The binder covers a stretch of beta sheet and its adjoining loops on a Streptomyces carboxypeptidase regulatory-like domain-containing protein. Valines and a methionine form a nonpolar patch there, with arginines nearby. All structures and effects on binding described here come from a prediction model, so they are presumably fair estimates, but none is measured.

Target sequence: MEVPAPTALPVHQHHHFGEPLPMLEGTVRDGEQQPIRHAAVTVMDTRGRQLVRTTTNAQGEYAVTGLPEGHIVLVVSHPGRHPVVHQKLMQSGVAVRAGFTLHGRTRWTSSPVLAQH

Starting binder, a helical miniprotein of 78 residues: MKLSEKEIVELRAYFKILYGDDFDPGDPEGAKELAYTVRDVDIKIIEQLSKSDDPENRKAARALKEVRKKYFGIDDDQ

Backbone model:
Amino acid sequence: MEVPAPTALPVHQHHHFGEPLPMLEGTVRDGEQQPIRHAAVTVMDTRGRQLVRTTTNAQGEYAVTGLPEGHIVLVVSHPGRHPVVHQKLMQSGVAVRAGFTLHGRTRWTSSPVLAQH
Amino acid sequence: MKLSEKEIVELRAYFKILYGDDFDPGDPEGAKELAYTVRDVDIKIIEQLSKSDDPENRKAARALKEVRKKYFGIDDDQ
Repeated sequence: MEVPAPTALPVHQHHHFGEPLPMLEGTVRDGEQQPIRHAAVTVMDTRGRQLVRTTTNAQGEYAVTGLPEGHIVLVVSHPGRHPVVHQKLMQSGVAVRAGFTLHGRTRWTSSPVLAQH
Repeated sequence: MKLSEKEIVELRAYFKILYGDDFDPGDPEGAKELAYTVRDVDIKIIEQLSKSDDPENRKAARALKEVRKKYFGIDDDQ
């Protein structure tokens, strides 16, 4: 039985056709997997300098290009939700995908003292 | 609870990360939200700001720790 032979380079690599751009994209969703629009995605270097900022669309999608190679820090935020931080490595010719889940502040909406008793 | 004007100024770098340059600290609707946004900071953000070569970032990192301790009893130092 012939297995689909991994060609010497399909291993992904005659993608030289596509112009490789440092690219970061993904989605931001809430804890019920619903997209979050207007979530901020702030990209910083490892020294805390803000490199670029974008926001998610109605489908919770974002995309950023032109990032430098090397480690970056992503801060994803939206009013009323817990911010999330991830680190990613940007490499020339490699697209990075990063999805995020932002959870709401449940303690804010139901004070422990006045929670539904 | 409401952050003082001084605290908001010291935290400018953090709030710009979250809300961008169009952040308006005088928005009364968001005043309580600001305090909770500080409470809920990911410690990794404090670490990144503390290491920054930008003095405004380092000031924000110290202010994050001070506000979290003052209002929420959270000790980010050991």

Each variant is made from, and compared with, the working design, meaning the best so far.

## Variant 1

Problem: Binder Q48, in helix 3, rests against target V73. What does swapping Q to I at position 48 do?

Solution: Computed binding goes down, and the starting design stays. The variant cannot be placed reliably on the target, so no contacts explain the loss.

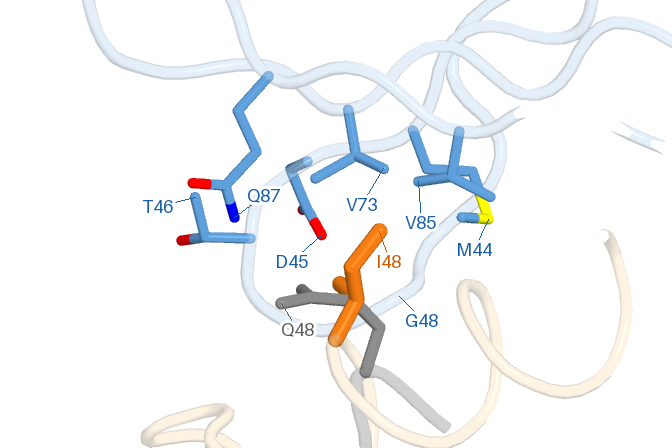
Q to I at position 48, overlaid on the earlier pose, with the old side chain gray, the new orange, and target residues including M44 and V73 blue. Dashes in these pictures mark polar contacts in a single prediction; the discussion ignores those that don't recur across predictions.

## Variant 2

Problem: Binder K44, in helix 3, lies against target V85. Does reversing its charge, K to E at position 44, matter?

Solution: Computed binding holds about level, and K44 stays. Glutamate also meets V85, which suggests that the contact relies on the side chain's carbons more than its charge.

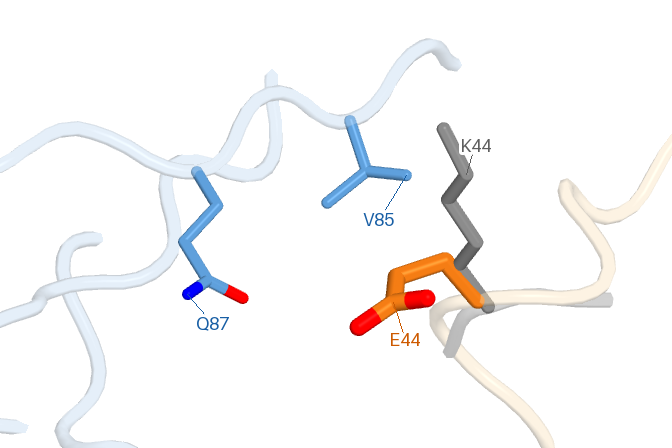
K to E at position 44, with target V85 and Q87.

## Variant 3

Problem: Binder K51, in helix 3, has no lasting target contact. What follows from K to L at position 51?

Solution: There is little change in computed binding, so the swap is dropped. Leucine only grazes target R47, probably too peripheral to help, and binder D40 stops nestling against target R105.

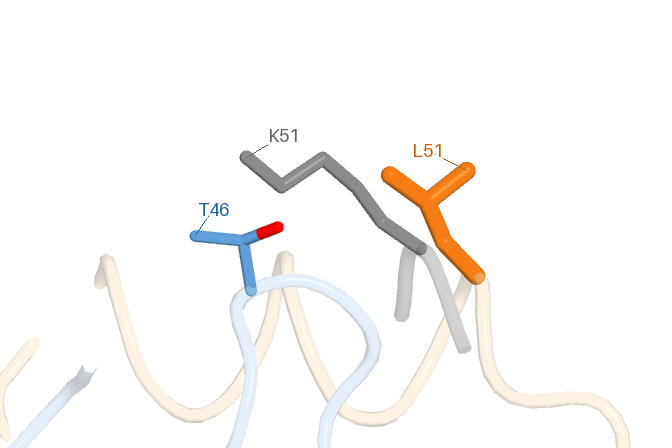
K to L at position 51, with target T46.

## Variant 4

Problem: Binder D42, in the loop between helices 2 and 3, touches target V85. How does D to P at position 42 fare?

Solution: Computed binding goes up, and P42 enters the working design. Proline lies across target P83, V84 and V85, although binder N57 loses its hydrogen bond to the target G48 backbone. The ring probably suits this nonpolar stretch better than a carboxylate, and may stiffen the loop.

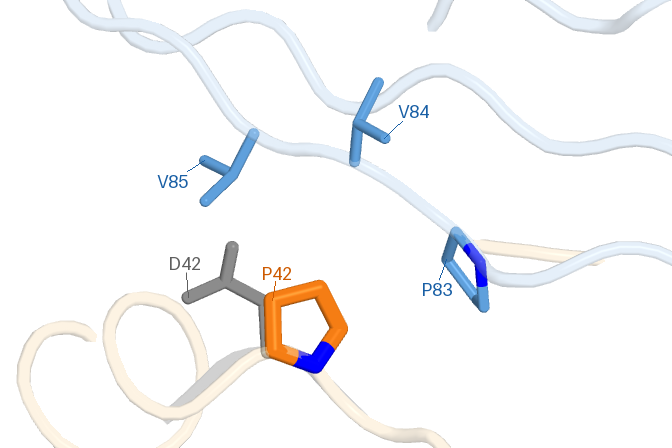
D to P at position 42, with target P83, V84 and V85.

## Variant 5

Problem: Binder E33, in helix 2, forms a salt bridge with target R105 and a hydrogen bond to the target G80 backbone. What happens with E to I at position 33?

Solution: Computed binding goes down sharply, so E33 stays. Isoleucine touches G80 but makes neither polar bond. That loss likely outweighs contacts gained elsewhere, such as binder Y19 against target P79.

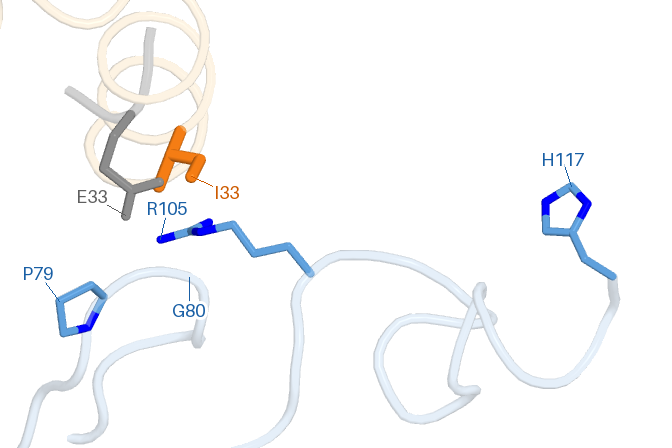
E to I at position 33, with target P79, G80 and R105.

## Variant 6

Problem: With binder E33 bonded to target G80 and R105, what does E to H at position 33 bring?

Solution: The swap sends computed binding down and is discarded. Histidine sits against G80 without either bond. Though polar, it is mostly uncharged, so it is presumably a poor partner for arginine.

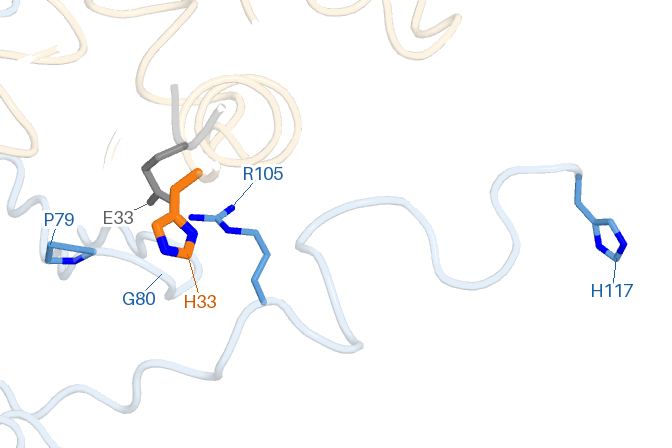
E to H at position 33, with target P79, G80 and R105.

## Variant 7

Problem: Binder Y19, in helix 1, brushes target R53. What is the effect of Y to F at position 19?

Solution: Computed binding goes far down, and Y19 remains. No dependable bound arrangement emerges. Only a hydroxyl is removed, so that group appears important, but tyrosine's light contact does not explain why.

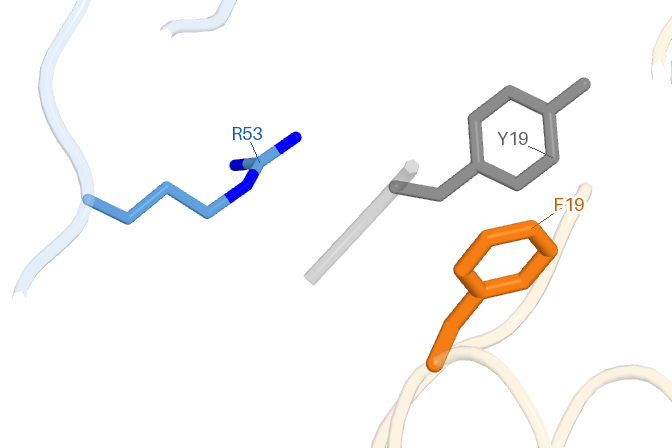
Y to F at position 19, overlaid on the earlier pose, with target R53.

## Variant 8

Problem: Binder Q48 rests on target V73 in the working design, which carries P42. What does Q to I at position 48 do here?

Solution: Computed binding goes up strongly, and I48 is carried forward. Isoleucine meets target M44 and V73, a nonpolar pair that plausibly suits it. Only P42 separates this design from variant 1, so the benefit seems to depend on the proline, perhaps because it steadies the approach of helix 3.

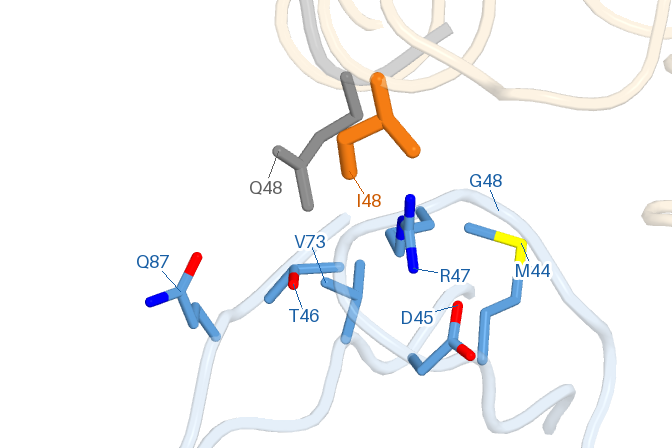
Q to I at position 48, with target residues including M44 and V73.

## Variant 9

Problem: Binder I45, in helix 3, sits on target V75 and V85. How does I to L at position 45 compare?

Solution: Computed binding is about the same, and I45 stays. Leucine covers both valines, as might be expected from its similar size and chemistry. Binder N57 regains its bond to target G48, while binder E33 loses its bond to target G80 and binder I48 eases off target M44.

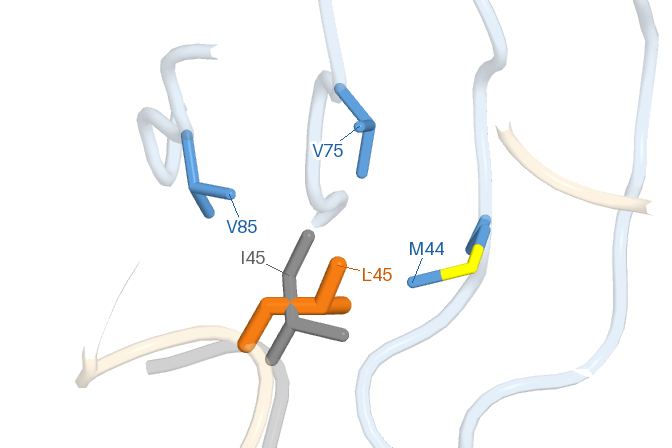
I to L at position 45, with target M44, V75 and V85.

## Variant 10

Problem: Binder D53, in the loop after helix 3, forms a salt bridge with target R47. What comes of D to G at position 53?

Solution: Computed binding hardly moves, and D53 is retained. Glycine makes no regular target contact. The bridge seems to contribute little, perhaps because water competes for both charges.

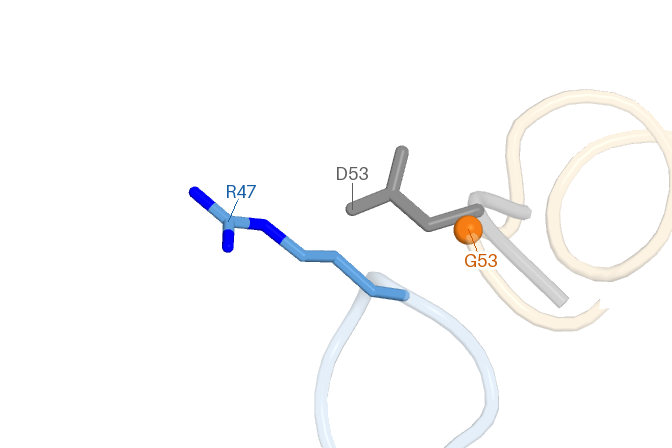
D to G at position 53, with target R47.

## Variant 11

Problem: Binder G20, in the loop after helix 1, lightly touches target R53. What does G to S at position 20 do?

Solution: Computed binding goes down steeply, so G20 stays. Serine finds no steady partner and the binder shifts, with its P42 leaving target V84 and its I48 leaving target M44. The loop may need a backbone shape that only glycine adopts easily.

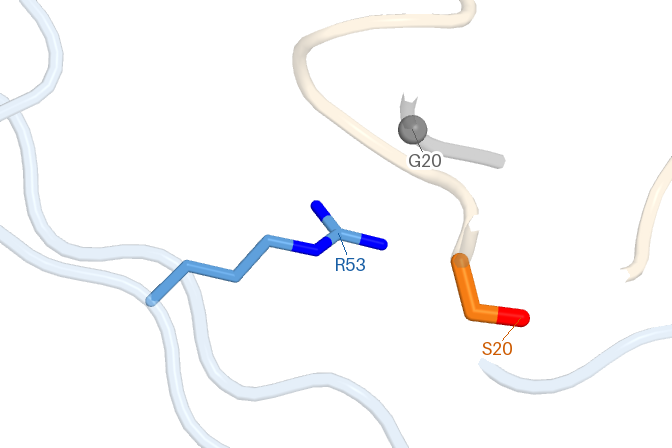
G to S at position 20, with the old binder overlaid on the new pose and target R53 shown.

## Variant 12

Problem: Binder I48 lies against target M44 and V73. What results from I to V at position 48?

Solution: The swap leaves computed binding roughly unchanged and is not kept. Valine only skims target V73 and the stretch from M44 to G48, while binder N57 regains its bond to target G48. With P42 present, nonpolar character may matter more here than a snug fit.

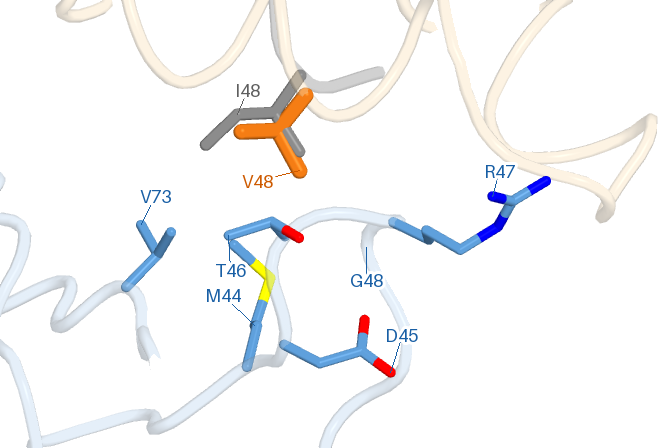
I to V at position 48, with target M44 through G48 and V73.

## Variant 13

Problem: Binder S52, in the loop after helix 3, hydrogen-bonds to the target R47 backbone. How does S to N at position 52 fare?

Solution: Computed binding goes down, and S52 remains. Asparagine bonds to the same backbone, so the contacts leave the loss unexplained. Its greater size may fit the loop less well.

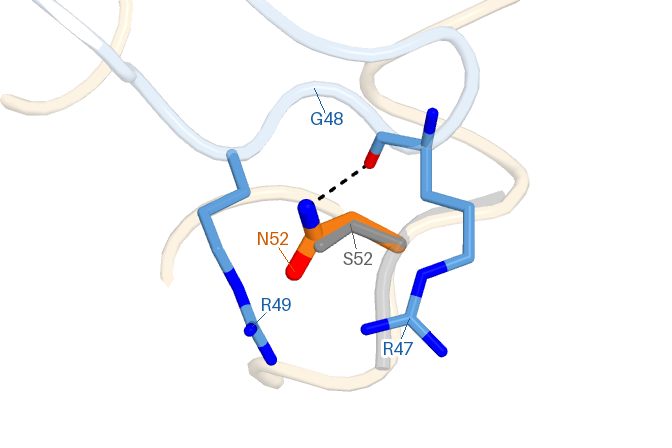
S to N at position 52, with target R47, G48 and R49.

## Variant 14

Problem: Binder T37, in helix 2, just brushes target R105 in the working design. What happens with T to S at position 37?

Solution: Computed binding goes up, and S37 joins the working design. Serine also just brushes R105, but binder E33 now rests on target P79 and binder N57 bonds to the target G48 backbone again. The effect looks indirect: losing a methyl group may let the binder settle better.

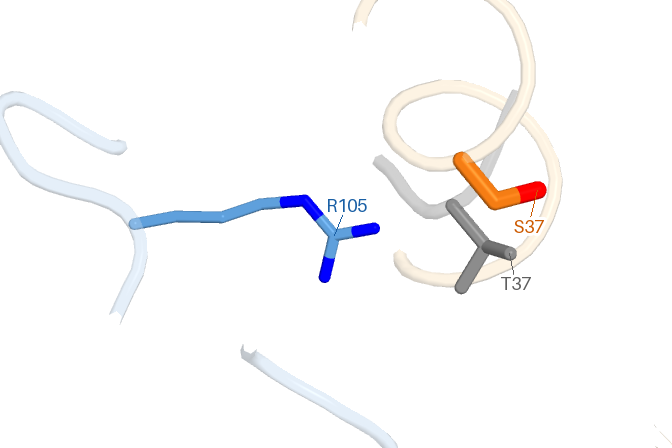
T to S at position 37, with target R105.

## Variant 15

Problem: Binder Y36, in helix 2, leans on target R105 and W108. What follows from Y to E at position 36?

Solution: Computed binding stays near its previous level, and Y36 is retained. Glutamate keeps contact with R105 and adds a salt bridge to it, but gives up W108. The gain and loss may cancel.

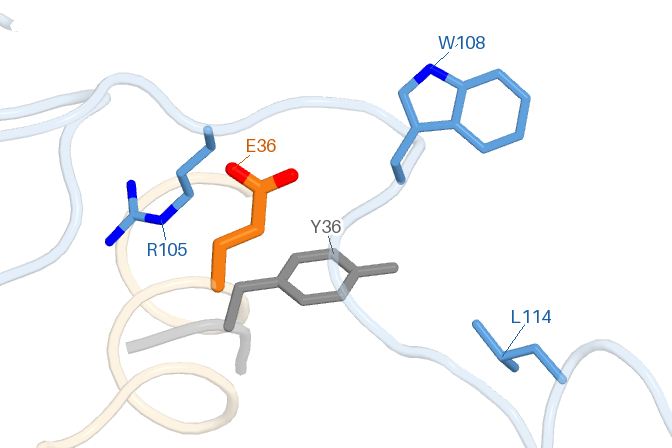
Y to E at position 36, with target R105, W108 and L114.

## Variant 16

Problem: Binder I45 covers target V75 and V85. What is the effect of I to K at position 45?

Solution: Computed binding goes down by a wide margin, and I45 stays. The variant has no trustworthy placement on the target. Burying a charge against two valines is the likely cost.

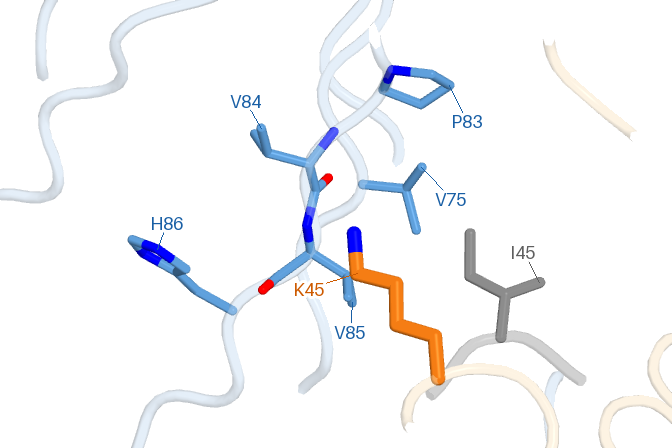
I to K at position 45, overlaid on the earlier pose, with target residues including V75 and V85.

## What this target wants

The best design carries D to P at position 42, Q to I at position 48 and T to S at position 37. Its computed binding is far above that of the start.

Final sequence: MKLSEKEIVELRAYFKILYGDDFDPGDPEGAKELAYSVRDVPIKIIEILSKSDDPENRKAARALKEVRKKYFGIDDDQ

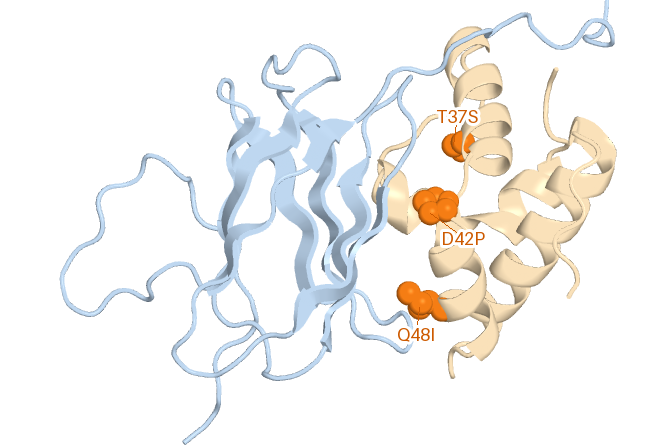
The final complex, with the target pale blue, the binder pale orange and the side chains that differ from the start as orange spheres.

The predictions favor nonpolar side chains over target M44, V73, V75 and V85: proline at binder position 42, isoleucine or leucine at 45 and, with that proline present, isoleucine or valine at 48. Binder I17 and L18 add nonpolar contacts and backbone hydrogen bonds along the sheet, though no variant tests them.

Near target R105, they favor glutamate at binder position 33 and serine over threonine at 37, with either tyrosine or glutamate at 36. Binder Y19, G20 and S52 are best kept, while positions 44, 51 and 53 tolerate the swaps tried. The predictions argue against lysine at 45, against losing the acid at 33, and against assuming that a residue with little target contact is free to change.